Antibody replacements at a helix-and-strand surface of a protein tyrosine phosphatase

The antibody covers a patch of a protein tyrosine phosphatase where a short, hydrophobic strand lies among helices. A polar helix end borders it on one side, and a helix displaying a phenylalanine and a lysine on the other. The effects described here come from computed structures and computed outcomes, so they are plausible predictions that have not been measured.

The target sequence: MLPQSVPTTPDIENAELTPILPFLFLGNEQDAQDLDTMQRLNIGYVINVTTHLPLYHYEKGLFNYKRLPATDSNKQNLRQYFEEAFEFIEEAHQCGKGLLIHCQAGVSRSATIVIAYLMKHTRMTMTDAYKFVKGKRPIISPNLNFMGQLLESSECNKYFYLNDSNQH

The starting antibody Fv: VH: EVHLLESGGNLVQPGGSLRLSCAASGFTFSDYSMSWVRQAPGKGLEWVSGVNSKGGRTDYADAVKGRFTITRDNSKNTLYLQMNSLRAEDTAIYYCAKADFTIIPGLFGSWGQGTLVTVSS VL: DIQMTQSPSSLSASVGDRVTITCQASQDISTFLAWYQQKPGKAPELRIYDASLLATGVPSRFSGSGSGTDFTFTISSLQPEDIATYYCQQYARKPWTFGPGTKVDIK

Predicted structure:
């Protein structure tokens, strides 16, 4: 009678910025506003996965921004953004800078792109990548449409599973 | 299967120079960051230097800054360590280490057998 | 730089014993901690990453736990082939730093 792992509304609102990898952070809109924390974490890149939230510190010239316009809906195509998101994340990695990826709550849109990134860049299945991110940020809950897009990407195999012979 | 083979370890006098090489096979070398990790006789492990997958960013432990230079040649699948102004405390087995994942450069999933560098008069 | 410490520096235990090694970081490293096993005369081998995840092919008697600054490595039932020196290592921030090692012997 006591599964206590289901996030409540206060758990979502109070969630802290989550280090997924040493350079890759998953967060909400408040994390994207928190200049002091972003600077302490050596963040130099920001992906905003919303249609409407501002690029909060754009005018300061401290961060490279990429907007991926998306809603948390059962009609949104996130898969179209995967390759350009991965290139931007890799750019941050190669420059030795951190990257914050966020949406409004850091639960669905941005979490989906993080899961997809891990699938491409590790040998993790979709299930293992989901569990990895969920273990670090228990509030994530990509919608069923996004889970379907992750599954399709895994089954196609063309974009997410590298081996040493596939260096095109 | 990942294979890393170090070479170039030798006996050298203080102030001397050596160049270590690490021949890599069994993986896409240009996708992974690489590091040198050393172990003095009877002592623990010490990260020495690392280079990102494309070669544009290098980092060094304080003890070797200005004396050691890490490079990689992705066309030859080879990692190098140029060691100058060698000191007795540089005596160690030098391991070539490969990042376990393309995106976690400090997590060393594969190691060579090491090459012994001895610095003594 | 992030300093890593380990305790104990050495231990001896019997086959079948539970063995526990601790590792402490001087700064918060989240879960970005690895454990390596180095058998005598051999290169180190990765056993645990992300504080608690087993590397491929690692027996289930090995486990890890912790986050932040305090970490634990456990062998639930020590076997003769587990004679080695065990190192923790943080990969949160450069320079990557190792603990001083814990030598594990069989009585």
């Amino acid at each position: 009678m006591l599964p206590q792992s289901v996030p409540t509304t206060p758990d979502i609102e109070n969630a802290e910025l989550t280090p997924i990898l040493p350079f890759l952070f998953l967060g909400n809109e408040q994390d994207a506003q928190d200049l002091d924390t972003m600077q302490r974490l050596n963040i130099g890149y920001v992906i905003n996965v919303t249609t409407h939230l501002p690029l909060y510190h754009y005018e300061k010239g401290l961060f490279n921004y990429k907007r991926l316009p998306a809603t948390d809906s059962n009609k949104q195509n996130l898969r179209q953004y995967f390759e350009e998101a991965f290139e931007f994340i890799e750019e941050a990695h190669q420059c030795g800078k951190g990257l914050l990826i966020h949406c409004q709550a850091g639960v669905s849109r941005s979490a989906t792109i993080v899961i997809a990134y891990l699938m491409k860049h590790t040998r993790m299945t979709m299930t293992d990548a989901y569990k990895f991110v969920k273990g670090k940020r228990p509030i994530i809950s990509p919608n069923l449409n996004f889970m379907g897009q992750l599954l399709e990407s895994s089954e196609c195999n063309k974009y997410f599973y590298l081996n040493d012979s596939n260096q095109h | 299967e990942v294979h890393l083979l170090e070479s170039g370890g030798n006996l050298v006098q203080p102030g001397g120079s050596l160049r270590l090489s690490c021949a890599a096979s069994g993986f896409t070398f240009s996708d992974y960051s690489m590091s040198w990790v050393r172990q003095a006789p009877g002592k623990g492990l010490e990260w020495v230097s690392g280079v990102n997958s494309k070669g544009g960013r290098t980092d060094y432990a304080d003890a070797v800054k200005g004396r050691f230079t890490i490079t990689r040649d992705n066309s030859k699948n080879t990692l190098y360590l140029q060691m100058n102004s060698l000191r007795a405390e540089d005596t160690a087995i030098y391991y070539c280490a490969k990042a376990d994942f393309t995106i976690i450069p400090g997590l060393f999933g594969s190691w060579g057998q090491g090459t012994l560098v001895t610095v003594s008069s | 730089d992030i300093q890593m410490t380990q305790s104990p520096s050495s231990l001896s235990a019997s086959v079948g014993d539970r063995v526990t090694i601790t590792c402490q970081a001087s700064q918060d490293i989240s879960t970005f901690l690895a454990w390596y096993q180095q058998k005598p005369g051999k290169a180190p081998e990765l056993r645990i990453y992300d504080a608690s995840l087993l590397a491929t092919g690692v027996p289930s008697r090995f486990s890890g736990s912790g986050s932040g600054t305090d970490f634990t490595f456990t062998i639930s039932s020590l076997q003769p082939e587990d004679i080695a020196t065990y190192y923790c290592q943080q990969y949160a921030r450069k320079p990557w730093t190792f603990g001083p090692g814990t030598k594990v012997d069989i009585k």

Numbering runs sequentially along each chain. Antibody residues are marked HC (heavy chain) or LC (light chain), and unmarked residues belong to the target. Each design is built on, and compared with, the parent, meaning the best design so far.

At the outset, CDR-H2 meets the helix end at Q94 and the loop residue G96. CDR-H3 lies against L21 in the strand and the helical residues Y117, H121 and T122. The light chain covers P19 through P22 and extends to F132 and K136.

1. HC D100E, in CDR-H3, scores above the starting design. Neither the aspartate nor the longer glutamate holds a steady contact with the target, and elsewhere HC N52 loses its hydrogen bond to the Q94 backbone. The contacts therefore do not explain the gain, which may arise within the loop itself. This design becomes the parent.

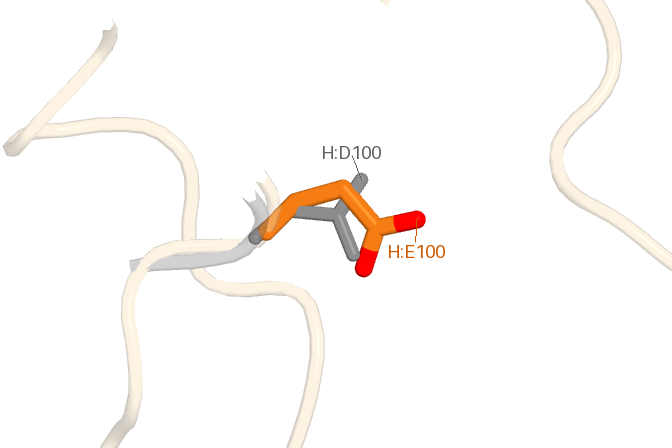
HC D100E, with no target residue near enough to draw; in the close-ups the old side chain is gray, the new one orange and target residues blue. Dashes in these pictures mark polar contacts in a single prediction; the description keeps to bonds found in a majority of the models.

2. With HC I104L in CDR-H3 and LC S30A in CDR-L1, the modelled interaction gets much weaker. In the parent, HC I104 rests on L21, while LC S30 only grazes P19; the variant cannot be placed reliably on the target. Leucine is as hydrophobic as isoleucine but branches farther from the backbone, so a poor fit against L21 is a reasonable suspicion, though the serine replacement may contribute. The parent stays.

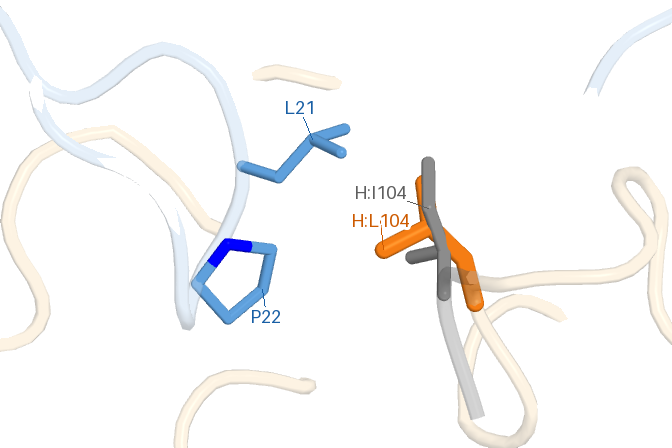
HC I104L beside target L21 and P22.

3. HC G56T in CDR-H2, together with LC W96Y in CDR-L3, is predicted to be beneficial. The threonine brushes Q94, where glycine had no steady contact, and neither aromatic residue at LC 96 engages the target. Nearby, HC N52 regains its hydrogen bond to the Q94 backbone and HC R57 now leans on C95. This suggests a better seated CDR-H2, but either replacement could be responsible. Both join HC E100 in the new parent.

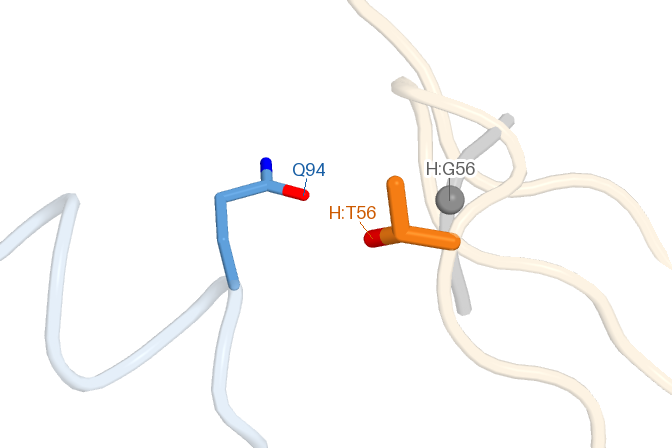
HC G56T next to target Q94.

4. The predicted effect of LC F32L in CDR-L1 plus LC D50S in CDR-L2 is strongly negative. The parent's LC F32 spreads its ring across P19, I20, L21 and P22, and LC D50 lies against F132 while forming a salt bridge with K136. Leucine offers less flat surface, and serine has no charge to pair with the lysine. Either loss might explain why no dependable binding arrangement emerges, and neither replacement is kept.

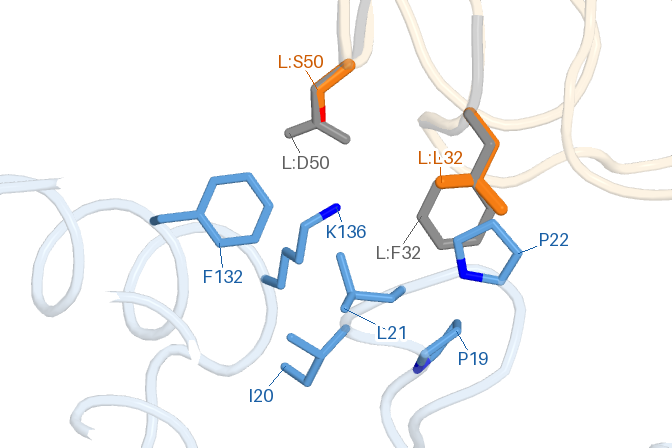
LC F32L and LC D50S laid onto the parent's pose, with target P19 to P22, F132 and K136.

5. HC R57S in CDR-H2 with LC S30F in CDR-L1 is predicted to be neutral. The serine gives up the arginine's packing against C95 and G96 and retains only a light touch on Q94. Meanwhile the phenylalanine settles against P19 and L41, where the original serine hardly reached P19. A loss at one edge may be offsetting a gain at the other, or both may matter little. The parent is unchanged.

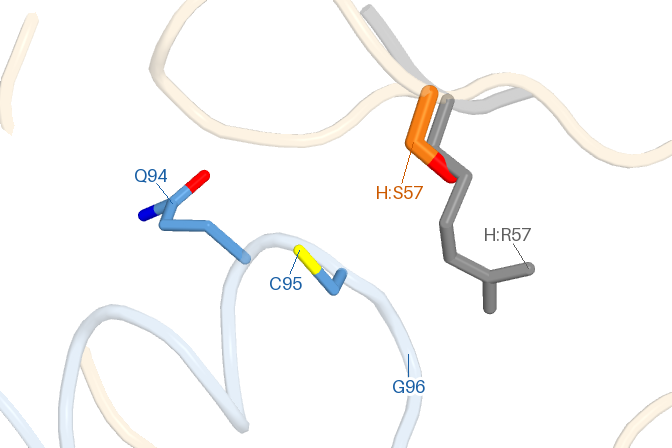
HC R57S with target Q94, C95 and G96.

6. A design combining LC F32Y with the framework replacement LC Y49K scores far below the parent. Its position on the target is uncertain, so only the old contacts can guide us. Tyrosine preserves the ring that covers P19 through P22, but adds a hydroxyl that may be hard to accommodate on this nonpolar strip. Lysine puts a charge where LC Y49 just skimmed M124. The two effects cannot be separated here, and the design is dropped.

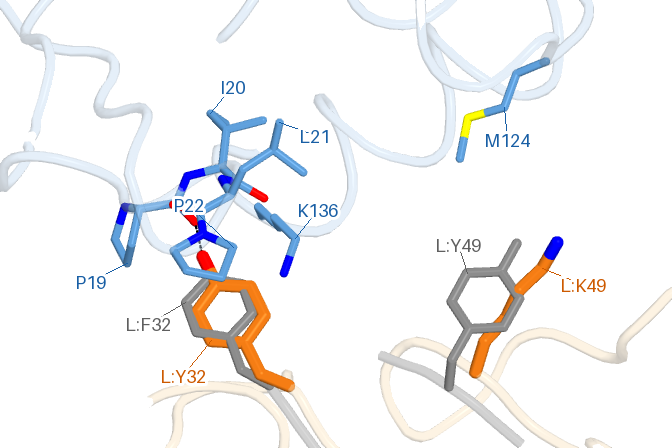
LC F32Y and LC Y49K with target P19 to P22, M124 and K136.

7. Pairing HC T102D in CDR-H3 with LC F32L makes the modelled interaction much weaker, and no reliable complex is predicted. HC T102, which began with a hydrogen bond to H121, makes only glancing contact with H93 and H121 in this parent. Aspartate introduces a charge there, while leucine again removes the ring over the strand. The recurrence of LC F32L casts suspicion on it without clearing the aspartate. Neither is retained.

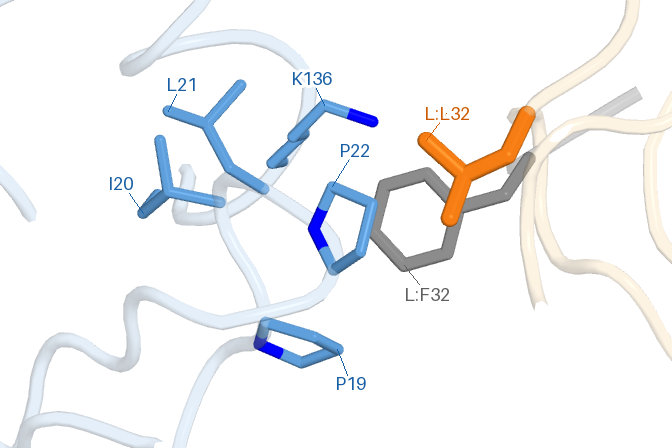
LC F32L with target P19 to P22 and K136.

8. On its own, LC Y91R in CDR-L3 is predicted to be strongly deleterious. The tyrosine sits against P22, in the loop just after the strand, and with arginine the antibody has no well-defined placement. Aromatic faces pack well on proline rings, and a flexible, charged side chain is probably a poor substitute. The parent keeps its tyrosine.

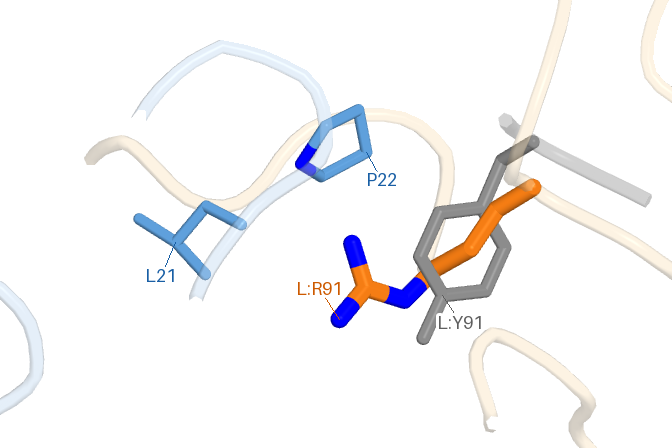
LC Y91R near target L21 and P22.

9. For HC R57G in CDR-H2 combined with HC I103L in CDR-H3, the predicted effect is strongly negative. The parent's HC I103 nestles among L21, Y117, H121 and T122, and HC R57 covers C95 and G96; the variant yields no trustworthy arrangement to compare. Since design 5 tolerated losing the arginine, leucine's different branching is a plausible cause, although glycine could also loosen CDR-H2. Both are discarded.

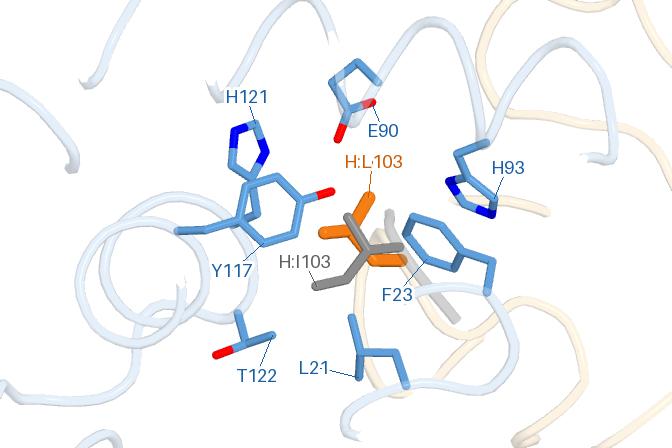
HC I103L among target L21, F23, H93, Y117, H121 and T122.

10. HC K54R in CDR-H2 and HC I103V in CDR-H3 together score about level with the parent. Arginine lies against Q94 as lysine did, one long basic side chain standing in for another. Valine still reaches L21, Y117 and H121, but not T122. It shares isoleucine's branch at the beta carbon, which may be why it fits this hydrophobic site. With no gain, the parent stands.

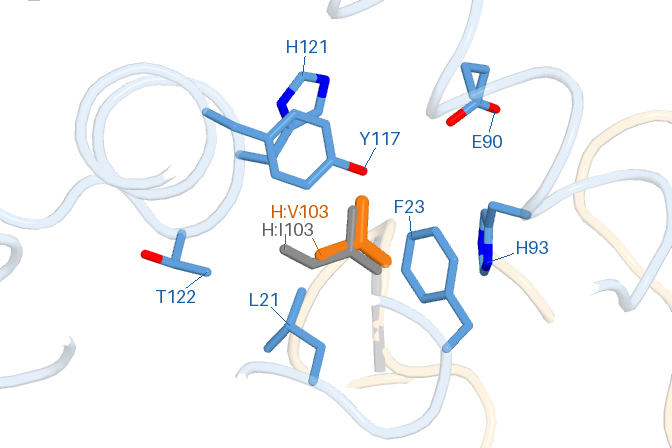
HC I103V surrounded by target L21, F23, H93, Y117, H121 and T122.

11. With HC F101W in CDR-H3 and LC F32M, the design falls far below the parent. HC F101 normally rests on T122, where the larger tryptophan may be crowded. Methionine is hydrophobic but lacks the rigid face that LC F32 presents to P19 through P22. These remain guesses, because both change at once and the variant's placement is unreliable. The design is set aside.

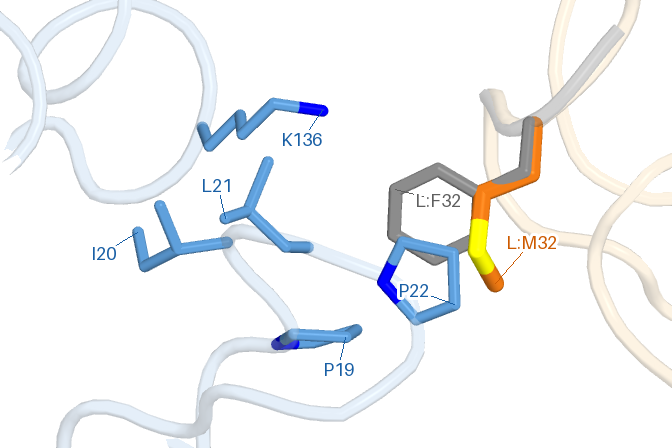
LC F32M laid onto the parent's pose, with target P19 to P22 and K136.

12. When HC R57S is combined with LC Y49K, the modelled interaction gets weaker. Serine again trades the packing on C95 and G96 for a slight touch on Q94, and lysine loses the tyrosine's marginal contact with M124. Compared with design 5, either the lysine is costly or LC F30 had been compensating for the serine. The decline is milder than in design 6, which suggests that LC F32Y added to the damage there. The parent is retained.

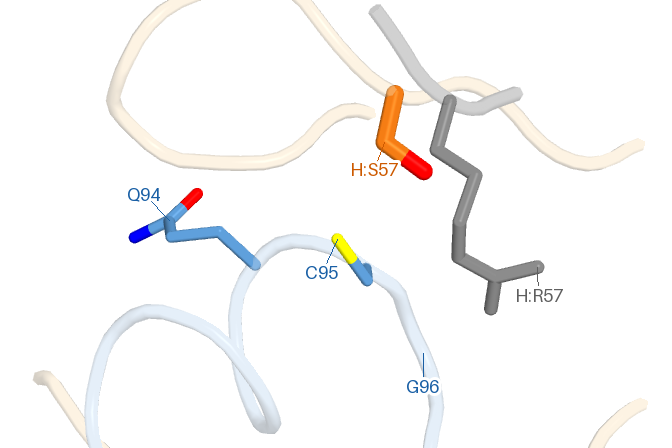
HC R57S alongside target Q94, C95 and G96.

13. HC S53D in CDR-H2 with LC Y91I in CDR-L3 is predicted to be strongly deleterious. Aspartate fails to keep the serine's hydrogen bond to Q94, and isoleucine scarcely reaches P22, which the tyrosine covered. The disturbance spreads along CDR-H2: HC N52 loses its bond to the Q94 backbone, HC K54 leaves Q94, and HC R57 leaves C95. A new hydrogen bond from HC T102 to the H121 backbone evidently does not compensate. Both sites suffer, so neither replacement can be singled out, and neither is kept.

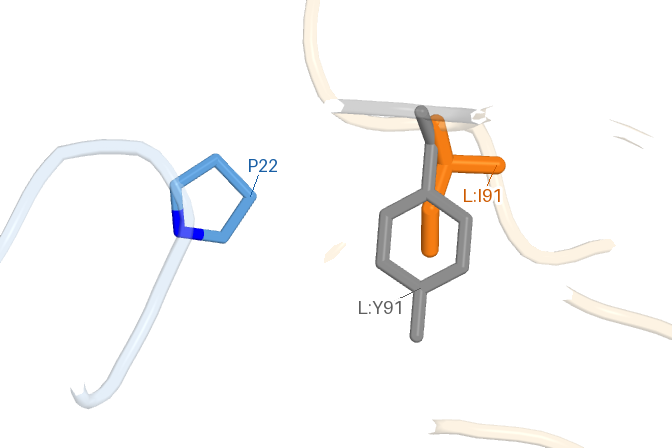
LC Y91I beside target P22.

14. Taken alone, HC I103V has an essentially neutral predicted effect. As in design 10, valine stays against L21, Y117 and H121 and falls short of T122. Isoleucine's extra methyl group thus appears dispensable, and the comparison implies that HC K54R was close to neutral too. The parent keeps isoleucine.

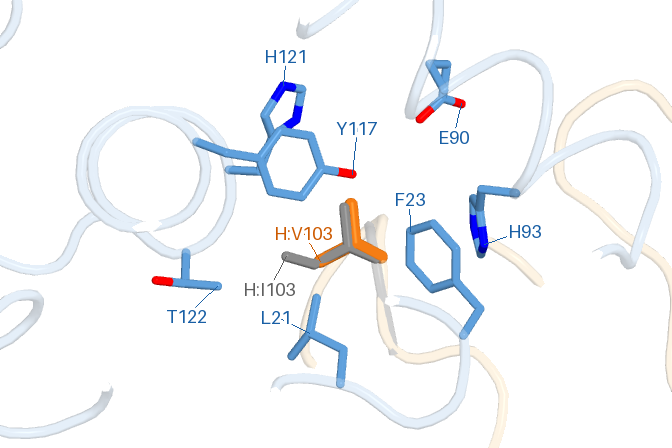
HC I103V with target L21, F23, H93, Y117, H121 and T122.

15. The modelled interaction becomes much weaker with HC F101H in CDR-H3 and LC F32A. Histidine puts a smaller, more polar ring where phenylalanine met T122, and alanine removes nearly all the side chain that covered P19 through P22. Lost hydrophobic packing is the likely reason that the antibody finds no settled position, though each replacement's share is unknown. The parent carries on.

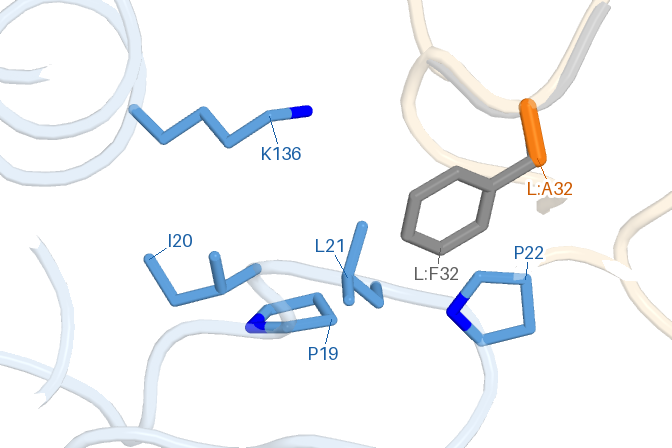
LC F32A laid onto the parent's pose, with target P19 to P22 and K136.

16. The single replacement LC T31R, in CDR-L1, scores far below the parent. Threonine forms a hydrogen bond with K136, the same lysine that pairs with LC D50. Arginine would bring bulk and positive charge up against that lysine, which could explain why no convincing complex is obtained. The threonine stays.

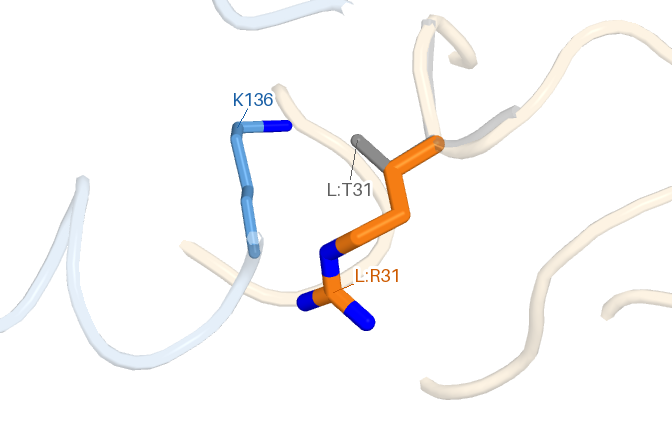
LC T31R laid onto the parent's pose, next to target K136.

17. HC A99P and HC P105D, both in CDR-H3, have a strongly positive predicted effect. HC P105 only grazed H93, whereas the aspartate packs against it and forms a hydrogen bond, a natural role for a carboxylate beside a histidine. Neither alanine nor proline at HC 99 holds a target contact, but moving a proline from one side of the loop to the other could change its preferred shape. The H93 bond is the visible gain, though the credit belongs to the pair. Both are carried forward.

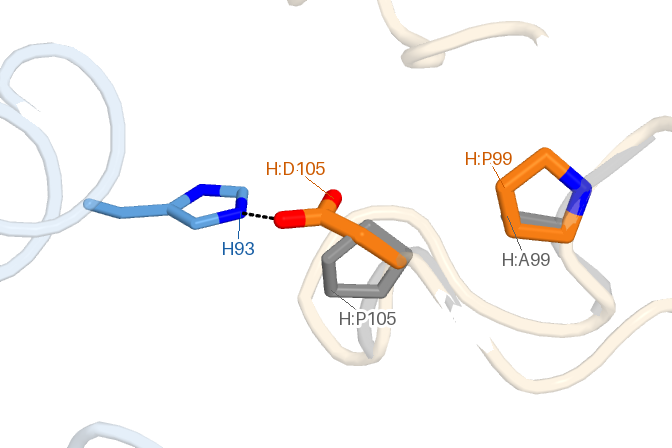
HC P105D and HC A99P, with target H93.

Design 17 is the best overall and scores far above the start, with a confidently predicted interface. It carries HC G56T, HC A99P, HC D100E, HC P105D and LC W96Y. Besides the bond to H93, it has a hydrogen bond from HC R57 to the C95 backbone.

The final sequence: VH: EVHLLESGGNLVQPGGSLRLSCAASGFTFSDYSMSWVRQAPGKGLEWVSGVNSKGTRTDYADAVKGRFTITRDNSKNTLYLQMNSLRAEDTAIYYCAKPEFTIIDGLFGSWGQGTLVTVSS VL: DIQMTQSPSSLSASVGDRVTITCQASQDISTFLAWYQQKPGKAPELRIYDASLLATGVPSRFSGSGSGTDFTFTISSLQPEDIATYYCQQYARKPYTFGPGTKVDIK

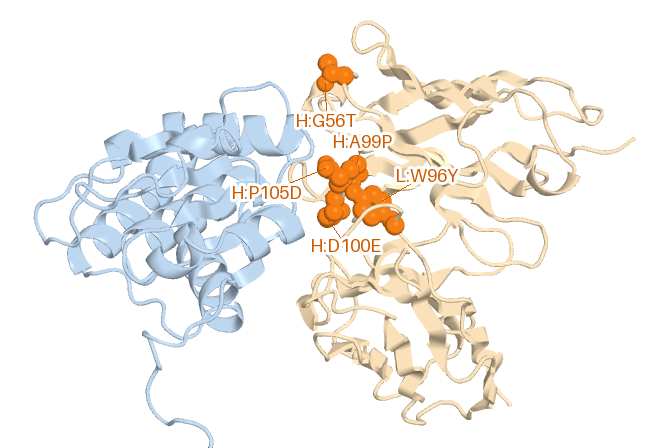
The whole final complex, with the target pale blue, the antibody pale orange and side chains that differ from the start as orange spheres.

The predictions favor a closely fitting hydrophobic center. The stretch from P19 to P22 is best served by phenylalanine at LC 32 and tyrosine at LC 91. Every design that alters either fares much worse, although LC 32 never changes alone. The site bounded by L21, Y117 and H121 accepts beta-branched isoleucine or valine at HC 103, flanked by HC I104 on L21 and HC F101 on T122.

Around that center, the predictions favor matched polar partners: HC N52 and HC S53 for Q94, aspartate at HC 105 for H93 (introduced with HC P99), and LC T31 and LC D50 for K136, with LC L53 against F132. HC 54 takes lysine or arginine, and HC 57 is best left as arginine. The clearest things to avoid are arginine at LC 31, facing the target's lysine, and arginine at LC 91, over its proline. Paired replacements also argue, less directly, against leucine at HC 103 or HC 104, aspartate at HC 53 and lysine at LC 49.